Nanobody binding to the epsilon subunit of an F0F1 ATP synthase from Entomoplasmataceae

Target sequence: MGLKLRIVTPNGRFINDKVVDIVNIQSIDGDMGILEHSIPIVTALKIGVVTFREKDVTTYVHVHRGIMETDGELCTIITERLYLVDANKQRLETPHHLS

Starting nanobody: QVQLQESGGGLVQPGGSLRLSCAASGSISDSDIMGWYRQAPGKQREPVAISFSDGSTVYAEPVKGRFTISRDNAQNKVYLQMNSLKPEDTAVYYCWLFRYRTSRRSWGQGTQVTVSS

Backbone model:
């Protein structure tokens, strides 16, 4: 039914297996869009904005150092810290978990 | 390029403790990430604990509160203190290094941990 997204920080799972259409990351290997059924990838995240889209809603997350790993069914991001931003990269209030 | 050597595995009773250690040889950047994965029989290798270079740590949910990862930056070692061990923790534990600048993973050979009466 779609790609699952898990985002984990030292505070726990910020996002816990949410079904999304695409995850866009900034990687040291280049910018990438992660879709369901991709080949397995592991890559280092740049400090920057990760986005994901669920239907017509795009969520923007500023992440620090981290890792993205995907098997094509689950995309896992592990980062040392994060916060939500709007489309203009202005910081938003960030809950401990985003449902 | 980097070689990882685990030690400290063994047989332990439920409720017991073990301390795993891992020595990294070769060139290690201050941005590299180190940690532990485990693989139980018939299961996929899964992350257990990850230590970022800034001292922050991430734990798998089944081990939170029982396992503690730590690093000795002077000796390029990483440790996993495992307390309150359960039979479900039985697995081969692998030391792991993620080379941040190249997105490359390095694995140790693994050390067996068996929790049984």

The site combines nonpolar strand residues of the target, including Val8, Val42, Ala44, Ile67 and Ile78, with charged residues such as Asp29, Arg65, Glu69 and Glu80. The nanobody's CDR2 lies over target Val8 to Pro10 and Ile78 to Glu80, while CDR3 covers target Val42 to Leu45 and Ile67. Numbering is sequential along each chain rather than by an antibody scheme. All structures and binding effects here are computed, and none has been tested experimentally.

The first candidate, S53P in CDR2, has stronger predicted binding than the start and becomes the running best. Serine's hydrogen bond to target Arg65 is lost and proline makes no lasting contact, although binder Glu61 now meets target Arg13. Proline may help by stiffening the loop.

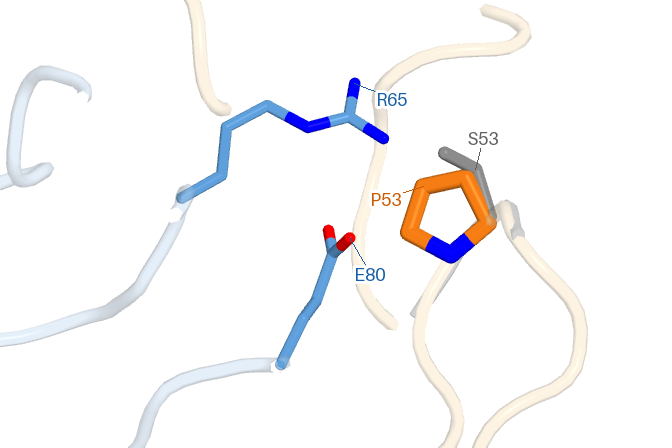
S53P near target Arg65 and Glu80, with the old side chain gray, the new one orange and target residues blue. Only one of the repeated predictions is pictured each time, with dashes for its possible hydrogen bonds; a bond that most other predictions lack is treated as absent in the text.

With F52D/F98S, predicted binding is far weaker. Binder Phe52 covered target Ile78, Thr79 and Glu80, and binder Phe98 covered target Val42, Thr43, Ala44 and Ile67. With small polar replacements, no reliable pose emerges. Lost hydrophobic burial is a likely cause, though the two mutations cannot be separated.

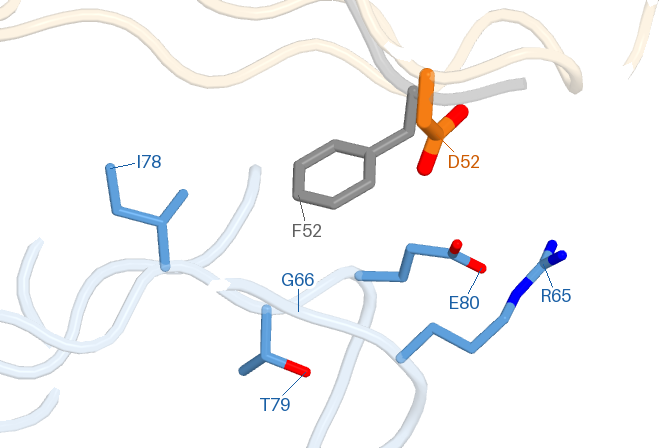
F52D laid onto the earlier pose, with target Arg65, Gly66, Ile78, Thr79 and Glu80.

F98L alone weakens predicted binding. Of the target residues under the CDR3 ring, leucine keeps only Ala44, and binder Ser103 loses its hold on target Thr43. This patch appears to need the breadth of a ring as well as a nonpolar side chain.

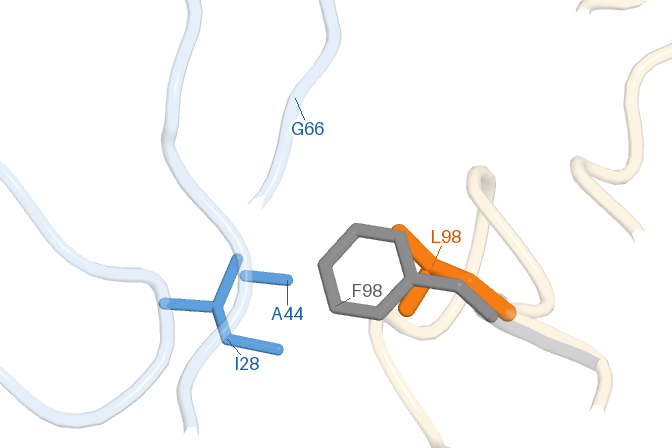
F98L with target Ile28, Ala44 and Gly66, the old binder laid onto the new pose.

V58I in CDR2 leaves predicted binding about the same, so valine stays. Isoleucine still rests against target Val8, Thr9 and Pro10, while binder Ile50 takes over the contact with target Ile78. Binder Asp54 gains a salt bridge to target Arg81 and other contacts lapse, suggesting an even trade.

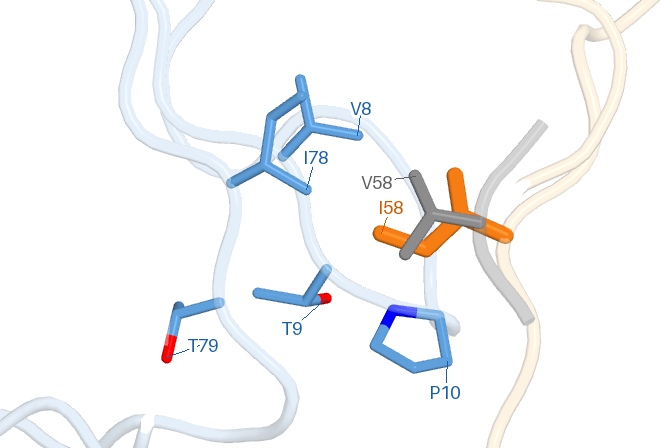
V58I beside target Val8, Thr9, Pro10, Ile78 and Thr79.

For Y100G/R105G in CDR3, predicted binding is much weaker. Binder Tyr100 lay against target Ala44 and Arg65 and hydrogen-bonded to the backbone of target Leu45 and Gly66. Binder Arg105 touched target Val42 and formed a salt bridge with target Glu69. The glycines remove both side chains and may loosen the loop, and the complex cannot be modeled with confidence.

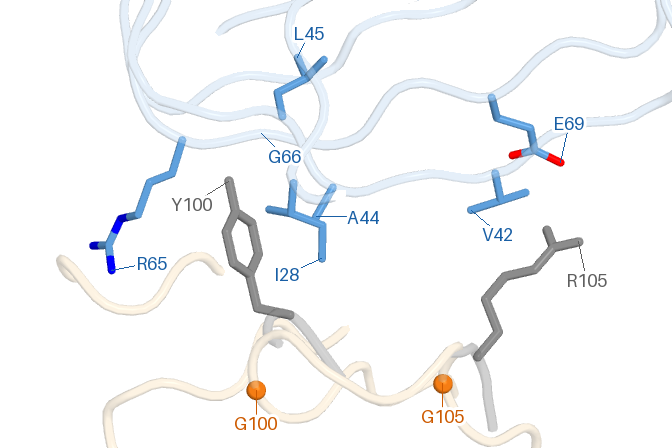
Y100G/R105G laid onto the earlier pose, with target Ile28, Val42, Ala44, Leu45, Arg65, Gly66 and Glu69.

S56T in CDR2 strengthens predicted binding and joins S53P in the running best. Serine only grazed target Pro10 and Glu80, whereas threonine sits against Glu80. Binder Pro47 also reaches target Ile78, binder Phe52 meets target Gly66, and binder Lys64 hydrogen-bonds to the backbone of target Pro10. The added methyl group may help the whole face settle.

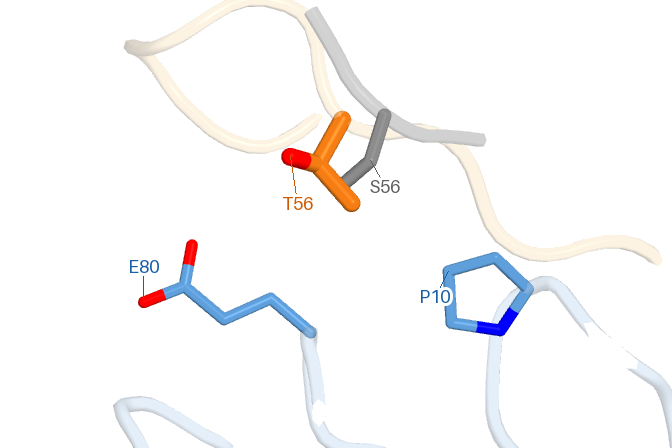
S56T beside target Pro10 and Glu80.

Predicted binding is weaker with S103D. This CDR3 serine fitted against target Thr43 and hydrogen-bonded to target Asp29, Thr43 and the Ala44 backbone. Aspartate merely brushes target Ile28, and the pose shifts. It lacks the hydroxyl that probably anchored the loop, and its charge may be unwelcome near target Asp29.

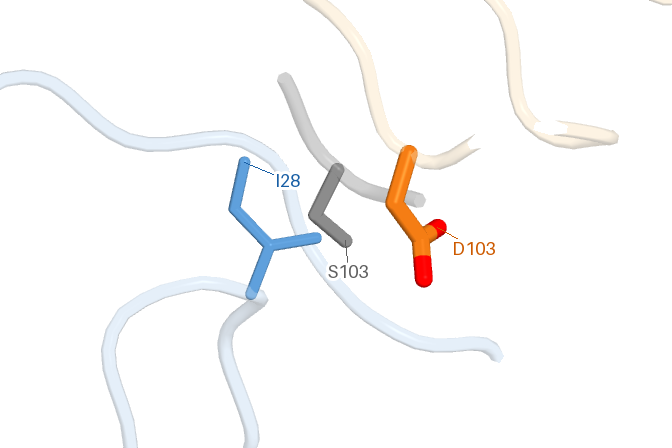
S103D with target Ile28, the old binder laid onto the new pose.

T56I makes no appreciable difference to predicted binding, and threonine is kept. Isoleucine leans on target Glu80 just as threonine does, which suggests that a branched side chain suffices here without a hydroxyl.

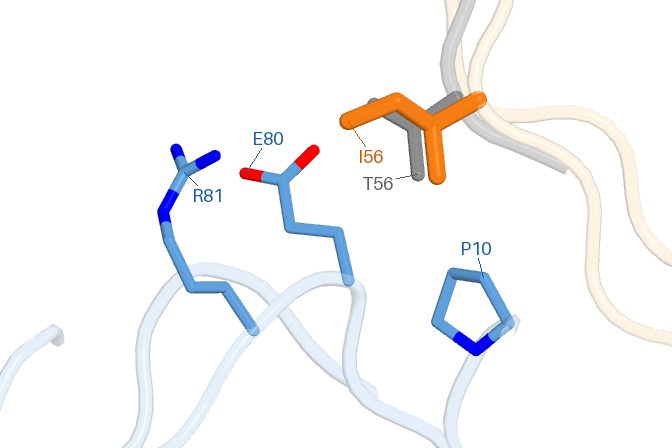
T56I beside target Pro10, Glu80 and Arg81.

S103V gives far weaker predicted binding. Valine cannot make serine's side-chain hydrogen bonds and lies against target Ile28 instead. Binder Phe98 and Tyr100 also meet that isoleucine, while Phe98 loses target Val42. The new nonpolar contacts seem a poor substitute for the polar network.

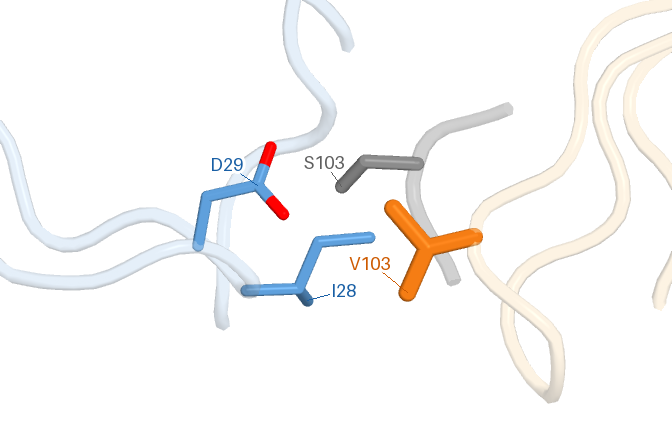
S103V with target Ile28 and Asp29, the old binder laid onto the new pose.

Under P53L/Y100D, predicted binding is again much weaker. Proline scarcely reached target Arg65, and leucine finds no stable partner. Aspartate gives up tyrosine's contacts with target Ala44, Arg65 and the Leu45 backbone, only skimming target Ile28. Binder Lys64 also loses its hydrogen bonds to the backbone of target Pro10 and Asn11. The missing ring is a plausible cause, but losing the proline could contribute.

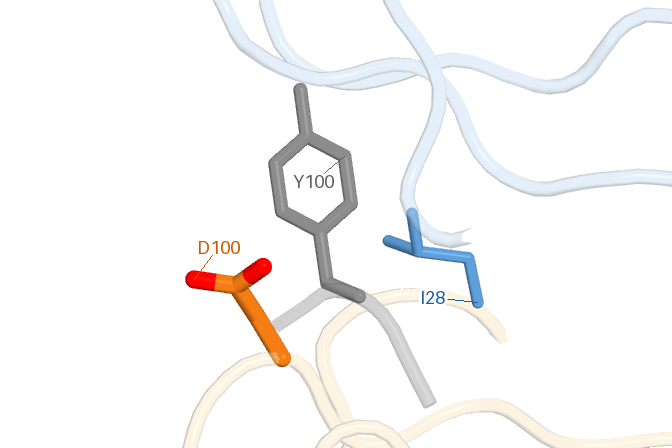
Y100D with target Ile28, the old binder laid onto the new pose.

Y100H/R105S weakens predicted binding by a large margin. Histidine retains target Ala44 and the hydrogen bond to the Leu45 backbone but misses target Arg65. Serine hardly reaches target Val42 and forms no salt bridge with target Glu69. Both replacements are shorter, and either loss of reach could matter.

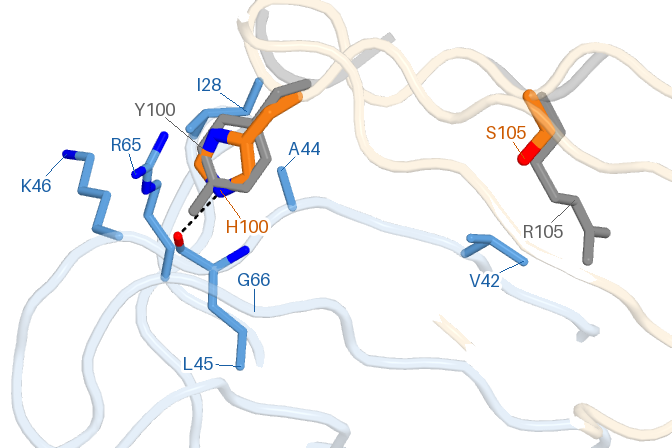
Y100H/R105S with target Ile28, Val42, Ala44, Leu45, Lys46, Arg65 and Gly66.

The candidate carrying R105K has weaker predicted binding. Lysine preserves both the contact with target Val42 and the salt bridge to target Glu69, so the contacts do not explain the decline.

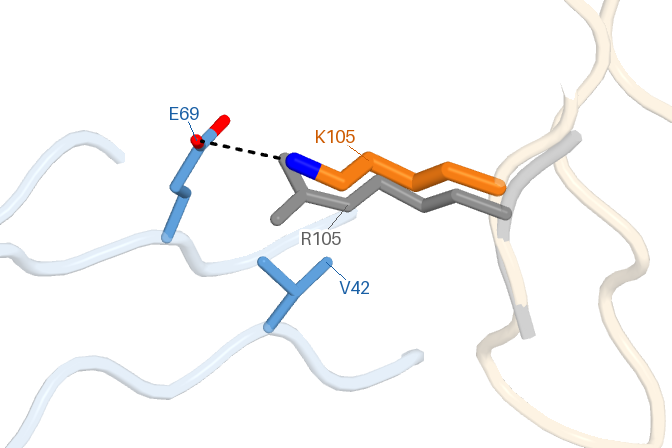
R105K beside target Val42 and Glu69.

With D30S in CDR1, predicted binding is essentially unchanged, and the mutation is not kept. Neither side chain makes lasting contact with the target, which probably explains why removing the charge matters so little.

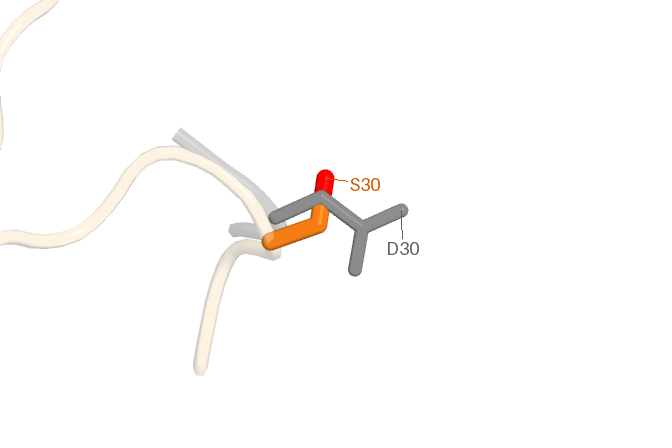
D30S, with no target residue close enough to be drawn.

Y100F/R105G makes predicted binding far weaker. Phenylalanine keeps the ring but lacks the hydroxyl available for bonding to the target backbone, and glycine has no side chain to offer target Val42 or Glu69. No dependable pose is found, and the loss cannot be assigned to either mutation alone.

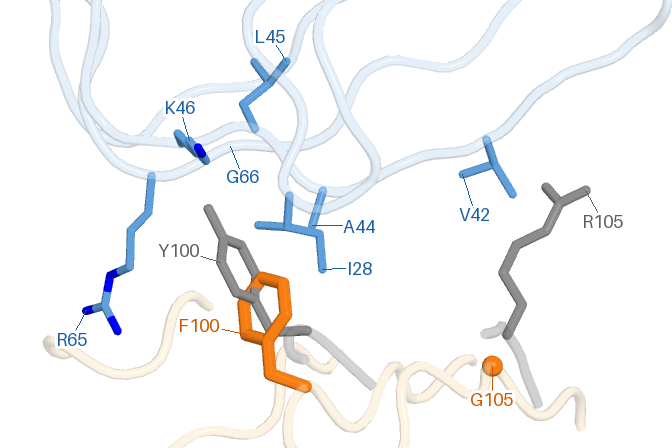
Y100F/R105G laid onto the earlier pose, with target Ile28, Val42, Ala44, Leu45, Lys46, Arg65 and Gly66.

For F52W, predicted binding is weaker. Tryptophan still covers target Ile78, Thr79 and Glu80 but loses phenylalanine's contact with target Gly66. The larger ring may fit less snugly between these stretches of the target.

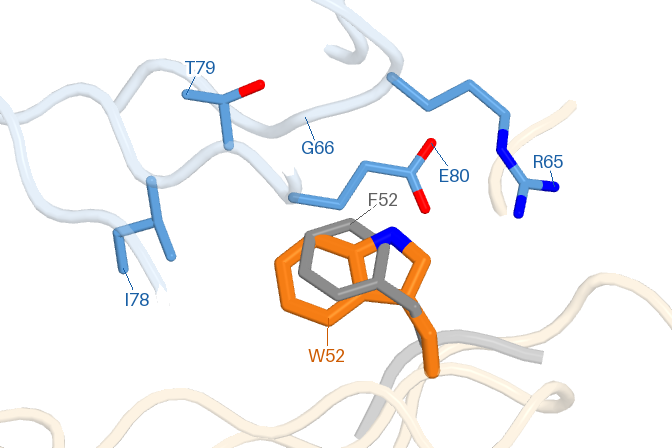
F52W among target Arg65, Gly66, Ile78, Thr79 and Glu80.

D54A/R105E gives stronger predicted binding and becomes the running best. Alanine makes no lasting contact but removes a negative charge close to target Glu80. Glutamate keeps the contact with target Val42, yet trades the salt bridge for a like charge near target Glu69, against which binder Tyr37 now rests. Relief of repulsion at position 54 may outweigh a cost at 105, but neither mutation is tried alone. The salt bridge, at least, appears dispensable in this combination.

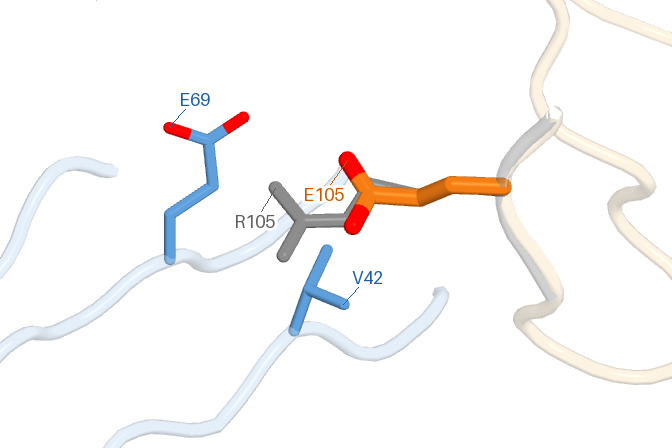
R105E beside target Val42 and Glu69.

The best design overall is S53P/D54A/S56T/R105E, with a confidently modeled interface and far stronger predicted binding than the start.

Final nanobody: QVQLQESGGGLVQPGGSLRLSCAASGSISDSDIMGWYRQAPGKQREPVAISFPAGTTVYAEPVKGRFTISRDNAQNKVYLQMNSLKPEDTAVYYCWLFRYRTSRESWGQGTQVTVSS

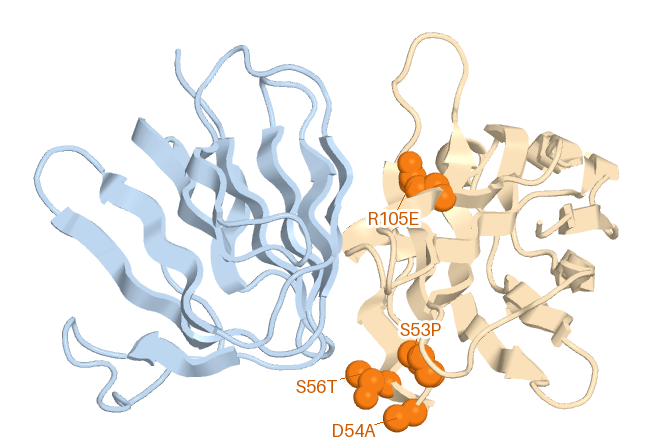
The final complex, with the target pale blue, the binder pale orange and side chains that differ from the start as orange spheres.

The predictions favor a binder that combines well-fitted aromatic rings with a small polar anchor. Phenylalanine is preferred to leucine at binder position 98, over target Val42 to Ala44 and Ile67, and to tryptophan at 52, between target Gly66 and Ile78 to Glu80. Position 103 favors serine, which hydrogen-bonds to target Asp29, Thr43 and Ala44, over aspartate or valine. Tyr100 is worth keeping for its ring and its bonds to the target backbone, although it is only ever changed alongside another residue.

Elsewhere in the binder, the predictions favor proline at 53 and a branched side chain at 56, and accept valine or isoleucine at 58. Ala54 and Glu105 are supported only as a pair. Every candidate that shortens residue 105 to glycine or serine fares poorly, but each also changes Tyr100, and lysine shows that reach and positive charge are not enough. Binder Trp96 and the framework residues Tyr37, Pro47 and Lys64 also touch the target but remain unexplored. The main things to avoid are stripping the rings, replacing Ser103 and, more tentatively, leaving an acidic side chain at 54 near target Glu80.